Redesigning a minibinder for a Microvirga restriction endonuclease

A phenylalanine stands out on the target, a restriction endonuclease from Microvirga sp. VF16, or possibly one domain of it. Its ring follows a run of alanines on a helix that also carries polar and charged side chains. The binder is an 87-residue helical miniprotein. Every structure and every change in binding described here comes from computation, not experiment.

Target sequence: MTGREFELYCRDILQEAGWRAALTPGSGDQGADIIAEKEDRRVVIQCKFYNGTVGNKAVQEAYAAAAFQDAPYAVVVTNSVFTKSAHQLAHKNGVLLMHHSDLPRLELIVTSGAGSR

Starting binder: ESLEEILIKRVAQALGIEEEEADDQLYAVWKIFGLFAERGVSPEEVLERLREKIKSSNNERHRRVFIKMFELFEAALKELEKMKKEQ

That phenylalanine is the target's Phe68. At the start, the binder's second helix runs along target Asn56, Lys57, Gln60 and Glu61 and on to Ala64 and Phe68, while its fourth helix covers target Tyr63, Ala64, Ala67 and Phe68. Each round makes substitutions in the parent sequence, meaning the best binder so far, and is judged against it.

Round 1. Here Arg61Ile + Val65Tyr is predicted to lower binding sharply. In the parent, binder Arg61 rests on target Tyr63, and binder Val65 covers target Tyr63, Ala64 and Ala67. The variant has no reliable docked position, so its contacts cannot explain the loss. One substitution removes a charge and the other adds bulk, and this round cannot separate them. The parent stays.

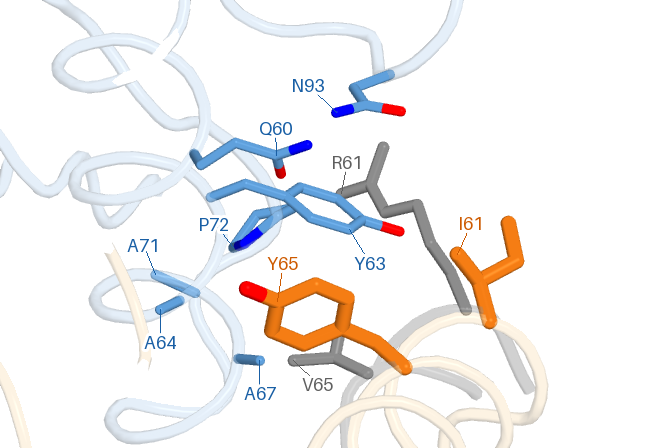
Val65Tyr and Arg61Ile near target Tyr63, Ala64 and Ala67, with old side chains gray, new ones orange and target residues blue. Each close-up shows one of several predicted models, with close polar atoms joined by dashes; the text follows the consensus of the predictions, so the two can differ.

Round 2. What Tyr27His + Arg61Ile + Val65Tyr produces is far weaker predicted binding. Binder Tyr27 normally lies against target Lys57 and Glu61, and histidine offers them a smaller ring. Again the binder cannot be placed with confidence. Since the other substitutions already had that effect, we learn only that histidine does not rescue them.

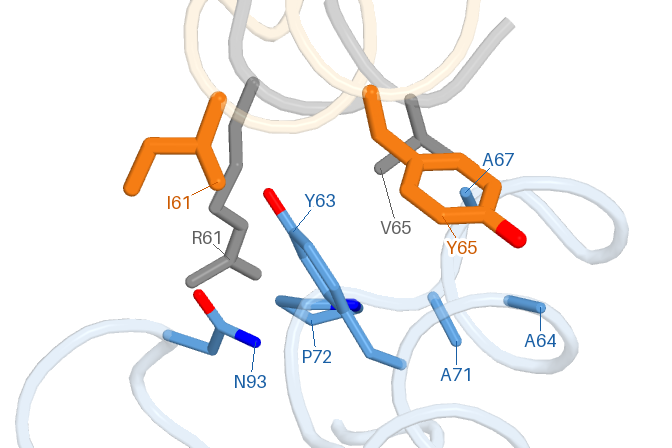
Val65Tyr and Arg61Ile with target Tyr63, Ala64, Ala67 and Asn93.

Round 3. In the event of Asp23Glu + Ala28Leu + Phe33Lys, affinity for the target will probably fall steeply. In the parent, binder Asp23 forms a salt bridge with target Lys57, binder Ala28 sits against target Gln60, and binder Phe33 grazes target Phe68. No convincing complex emerges. Leucine may crowd a space suited to alanine, or lysine may disrupt nonpolar packing, but both are guesses. The starting binder remains the parent.

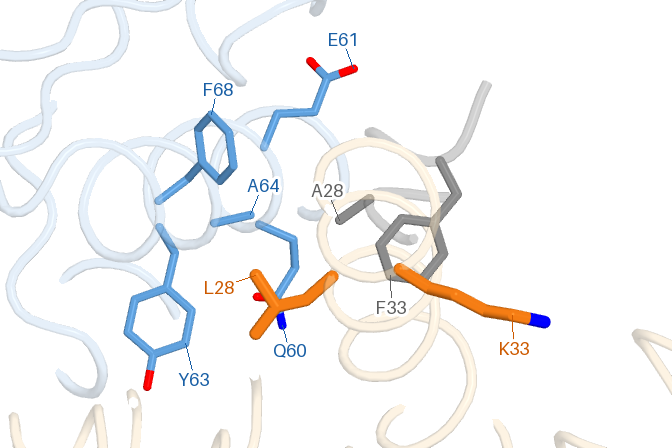
Ala28Leu and Phe33Lys with target Gln60, Ala64 and Phe68.

Round 4. In the presence of Ile32Val + Leu35Met + Phe36Glu, modelled binding appears enhanced. Binder Val32 keeps isoleucine's contacts with target Ala64 and Phe68 and adds target Gln30. Binder positions 35 and 36 let go of target Gly28 and Asp29. Elsewhere, binder Glu20 gains a hydrogen bond to target Asn56, binder Asp24 a salt bridge with target Lys57, and binder Gln25 a contact with target Gln60, although binder Lys31 loses its salt bridge with target Glu61. A smaller side chain and a released loop may let the helix settle differently. All three substitutions enter the parent sequence together.

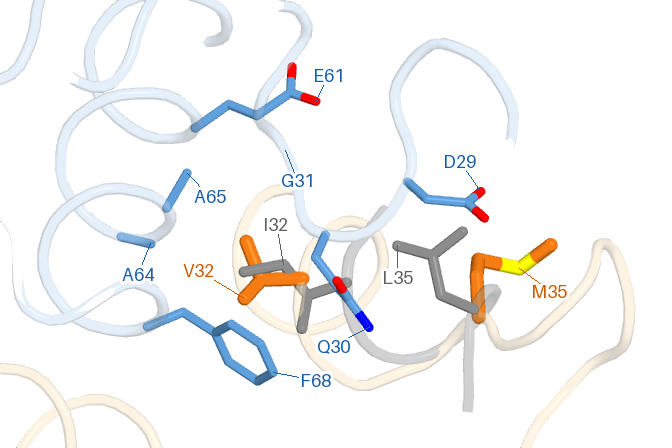
Ile32Val and Leu35Met with target Asp29, Gln30, Ala64 and Phe68.

Round 5. With the new parent as the baseline, Glu20Gln + Asp23Leu + Tyr27Phe greatly lowers predicted affinity. Binder Phe27 still lies on target Lys57 and Glu61, but binder Gln20 and Leu23 lose the hydrogen bond to target Asn56 and the salt bridge with target Lys57, respectively. Binder Asp24 gives up its polar links to both, and binder Lys31 approaches the like-charged target Lys48. Stripping acids from beside a lysine is a plausible cause. The parent is kept.

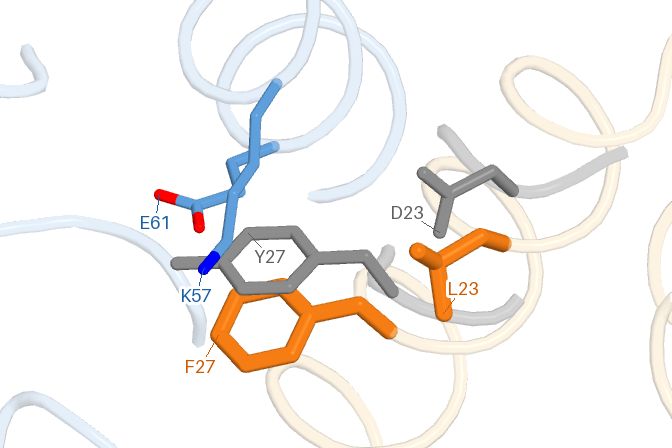
Tyr27Phe and Asp23Leu with target Lys57 and Glu61.

Round 6. According to the structural model, Gln25Ala + Phe33Met + Phe66Arg decreases binding severely. In the parent, binder Gln25 touches target Gln60, both binder phenylalanines press on target Phe68, and binder Phe66 also covers target Ala67. The variant finds no dependable fit. Trading both rings away, one for a charge, probably suits this nonpolar patch poorly, though there are no new contacts to confirm it.

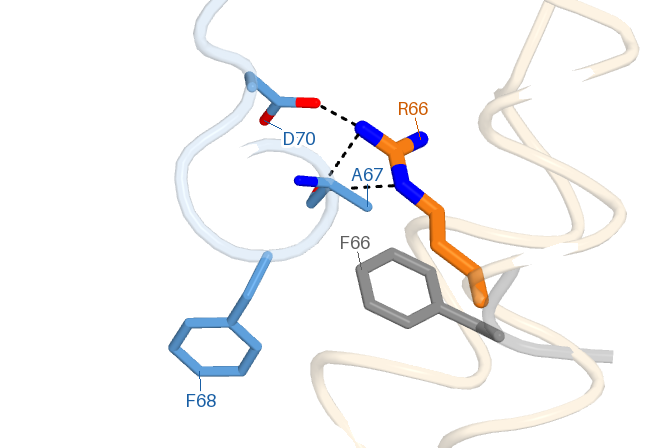
Phe66Arg with target Ala67, Phe68 and Asp70.

Round 7. Here Asp23Leu + Met69Gly is expected to weaken binding greatly. Leucine cannot reproduce binder Asp23's salt bridge with target Lys57. Glycine removes the binder side chain that rests on target Ala64, and it also tends to destabilize helices. The docking becomes uncertain, so either could be responsible, and neither is kept.

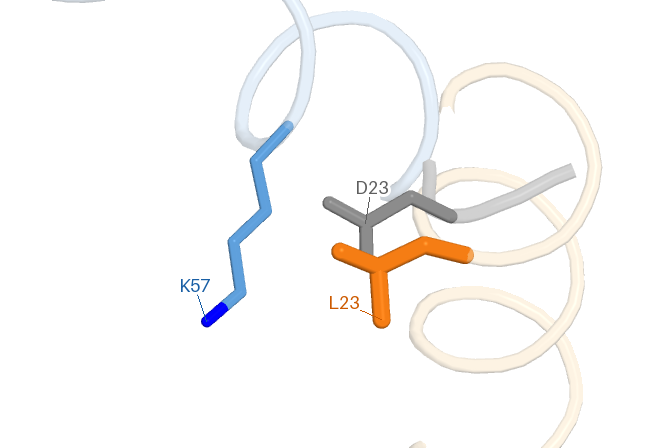
Asp23Leu with target Lys57.

Round 8. What Glu20Lys + Gln25Gly produces in the model is weaker binding, a plain loss but milder than the earlier ones. Binder Lys20 only brushes target Asn56 and Ser85, where glutamate made a hydrogen bond to Asn56. Binder Gly25 hardly reaches target Gln60, and binder Asp24 no longer nestles against target Asn56. This end of the interface seems to loosen, and the parent stands.

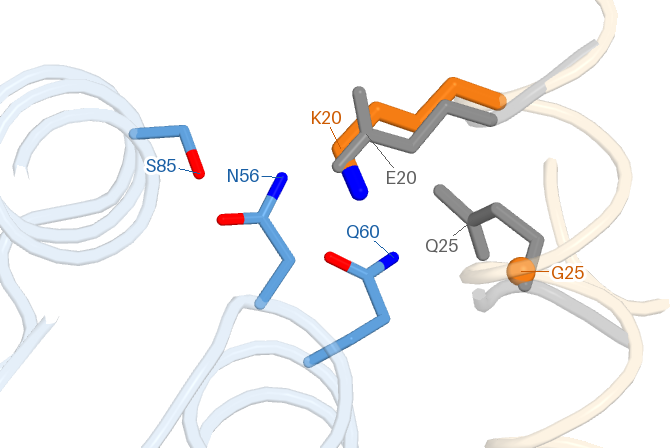
Glu20Lys and Gln25Gly with target Asn56, Gln60 and Ser85.

Round 9. In the event of Tyr27Asn + Arg61Lys, affinity will probably decrease a great deal. Asparagine lacks the broad ring that binder Tyr27 lays across target Lys57 and Glu61. Lysine keeps the charge of binder Arg61 but not its guanidinium group, and in this parent the arginine hydrogen bonds to the backbone of target Asn93. With no trustworthy complex to inspect, the cause remains open.

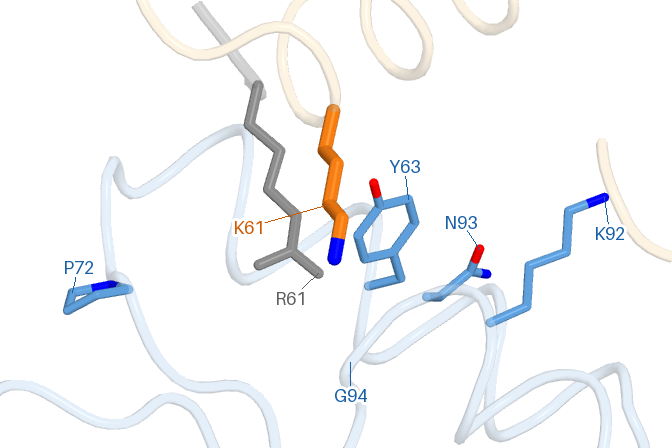
Arg61Lys with target Tyr63, Lys92 and Asn93.

Round 10. In the presence of Asp24Trp + Ala28Glu + Arg61Lys, predicted binding appears greatly diminished. Binder Asp24 is well connected in the parent, hydrogen bonding to target Asn56, pairing with target Lys57 and touching target Gln60. Tryptophan is bulky and uncharged, glutamate enlarges binder position 28 against target Gln60, and binder Arg61 is again replaced. The binder's placement is too uncertain to show which matters most. The parent is unchanged.

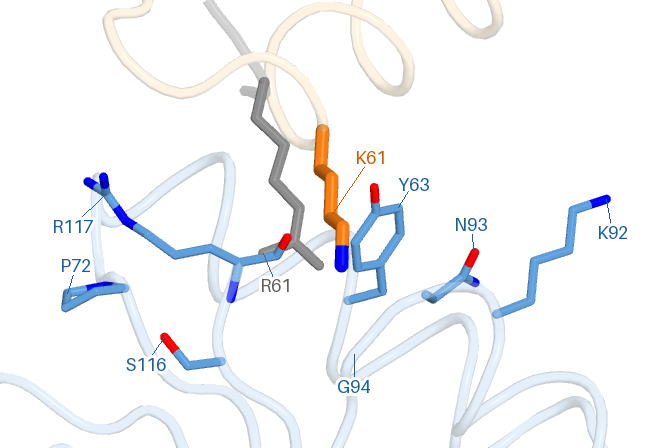
Arg61Lys with target Tyr63, Asn93 and Arg117.

Round 11. With the parent as the baseline, Asp24Asn + Lys31Asp lowers computed affinity by a wide margin. Binder Asn24 retains only the contact with target Gln60, losing those with target Asn56 and Lys57. Binder Asp31 still touches target Glu61, but now sets acid against acid. Both changes plausibly spoil the match of charges, and both are dropped.

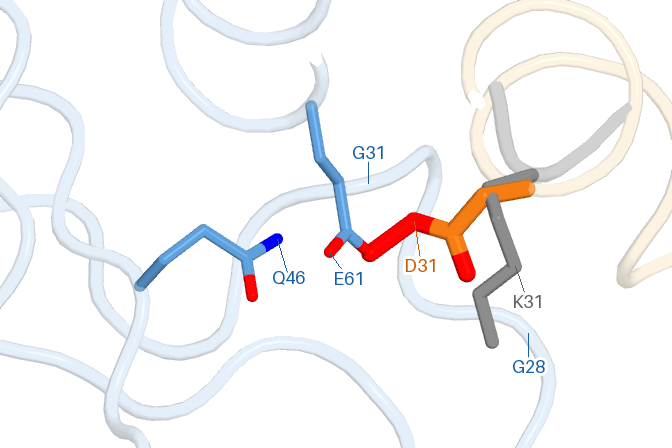
Lys31Asp with target Gly31, Gln46 and Glu61.

Round 12. According to the structural model, Tyr27Glu + Phe33Trp + His62Asn strongly decreases binding. Binder Glu27 still reaches target Lys57 but brings a like charge close to target Glu61, and binder Trp33 has no lasting hold on target Phe68. Binder Asn62 preserves histidine's contact with target Ala67 and hydrogen bond to target Asp70, but not its bond to the backbone of target Ala71. Binder Glu20, Gln25 and Ala28 lose contacts too, suggesting that the second helix shifts. The parent is retained.

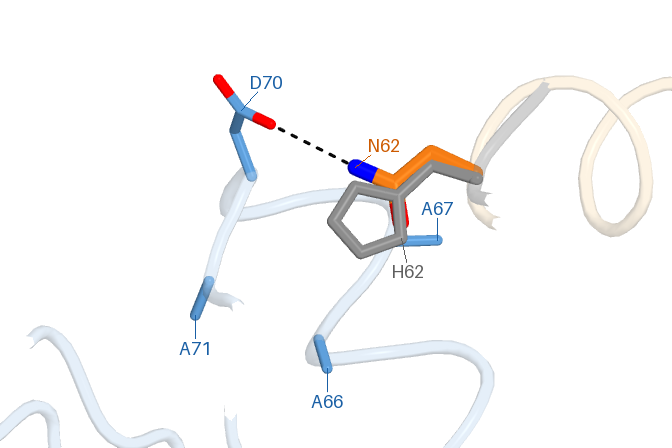
His62Asn with target Ala67, Asp70 and Ala71.

Round 13. Here Asp23Lys + Phe33Lys is predicted to reduce binding drastically. The first substitution turns the partner of target Lys57 into another positive charge, and the second replaces a ring that lies against target Phe68 with a charged chain. Repulsion and lost packing are reasonable inferences, but the model offers no credible arrangement in which to check them.

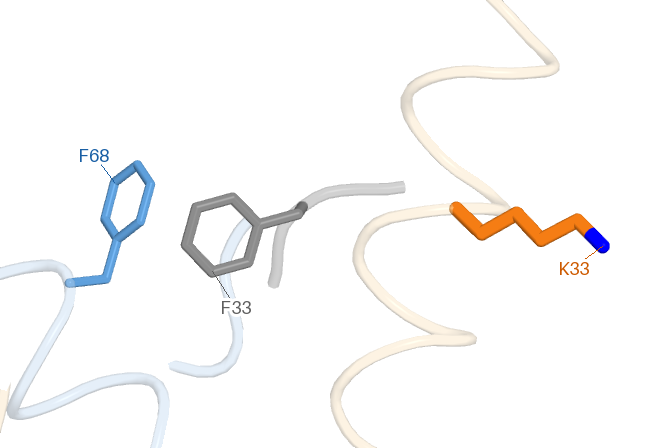
Phe33Lys beside target Phe68, with the variant laid onto the earlier design's pose.

Round 14. What Glu20Gly + Lys53Asn produces is much weaker modelled binding. Binder Gly20 loses the hydrogen bond to target Asn56, as does binder Asp24. Binder Lys53, on the third helix, lies along target Phe68 and hydrogen bonds to its backbone, whereas the shorter asparagine scarcely touches it. The binder seems to lose its grip at both ends of the site, and the parent stays.

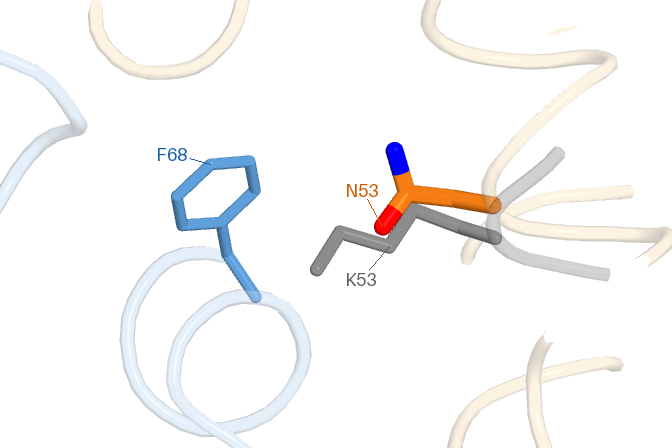
Lys53Asn with target Phe68.

Round 15. In the event of His62Asp + Val65Tyr, affinity for the target will probably increase. Binder Tyr65 covers target Tyr63 and Ala67 as valine did, and also reaches target Ala64. Small alanines plausibly leave room for a ring. Binder Asp62 gives up histidine's hydrogen bonds and sits near the like-charged target Asp70, but gains a salt bridge with target Arg117. Some contacts lapse elsewhere, including binder Asp24's hydrogen bond to target Asn56 and binder Phe66's contact with target Phe68. The pair joins the parent sequence. Val65Tyr also features in rounds 1 and 2, so those losses may reflect Arg61Ile or the different background.

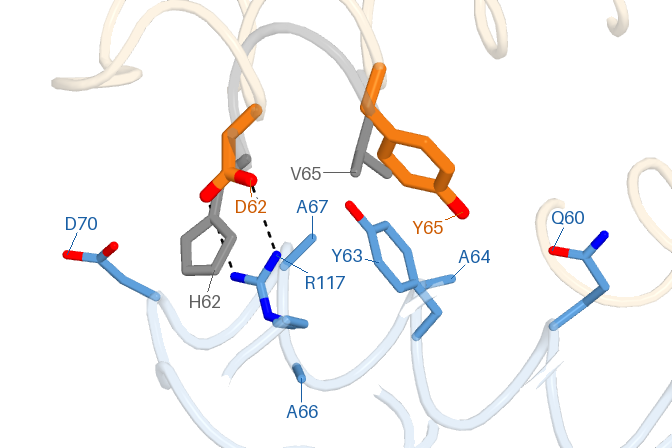
His62Asp and Val65Tyr with target Tyr63, Ala64, Ala67, Asp70 and Arg117.

Round 16. In the presence of Arg39Leu + Asn58His, predicted binding appears essentially unaffected. Both positions lie in binder loops with no sustained target contact in the parent. Binder Leu39 still has none and binder His58 merely skims target Asp70, which fits the neutral outcome. Neither is carried forward.

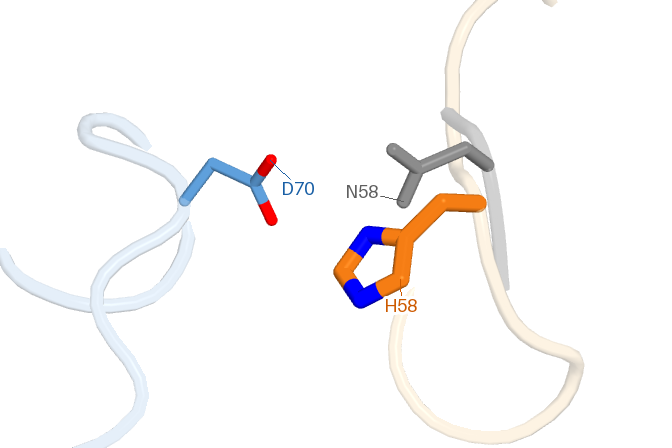
Asn58His with target Asp70.

The best design is the parent from round 15, carrying Ile32Val + Leu35Met + Phe36Glu + His62Asp + Val65Tyr. Its interface is modelled with confidence, and it is predicted to bind far better than the starting binder.

Final binder: ESLEEILIKRVAQALGIEEEEADDQLYAVWKVFGMEAERGVSPEEVLERLREKIKSSNNERDRRYFIKMFELFEAALKELEKMKKEQ

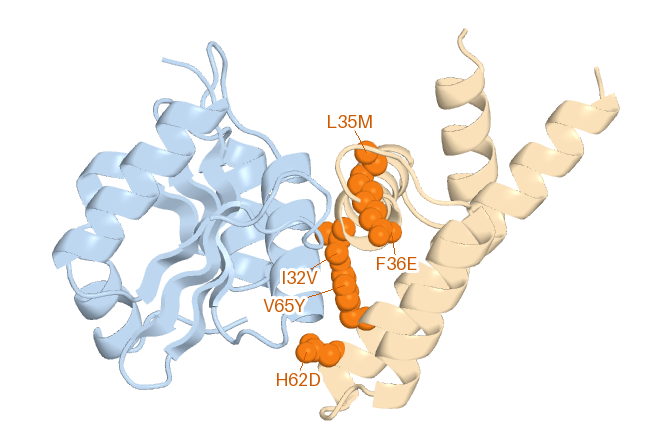
The final complex, with the target pale blue, the binder pale orange and side chains that differ from the start as orange spheres.

Because substitutions always come in groups, what this target wants is inferred from their combined effects. At the polar end, the predictions favor acids at binder positions 23 and 24 facing target Lys57, tyrosine at 27 across target Lys57 and Glu61, a small alanine at 28 against target Gln60, and lysine at 31 beside target Glu61.

Over target Tyr63, Ala64, Ala67 and Phe68, they favor largely nonpolar cover from binder Val32, Phe33, Tyr65 and Phe66, with the long binder Lys53 reaching the backbone of target Phe68. At the edge, binder Asp62 pairs with target Arg117, and binder Arg61 hydrogen bonds to that residue's backbone despite their like charges. Every variant lacking Arg61 fares badly, though always with other changes.

The predictions argue against removing the acids at binder positions 20, 23 and 24, putting acids opposite target Glu61, replacing the rings at 33 and 66 with charged side chains, and introducing glycine into the contacting helices.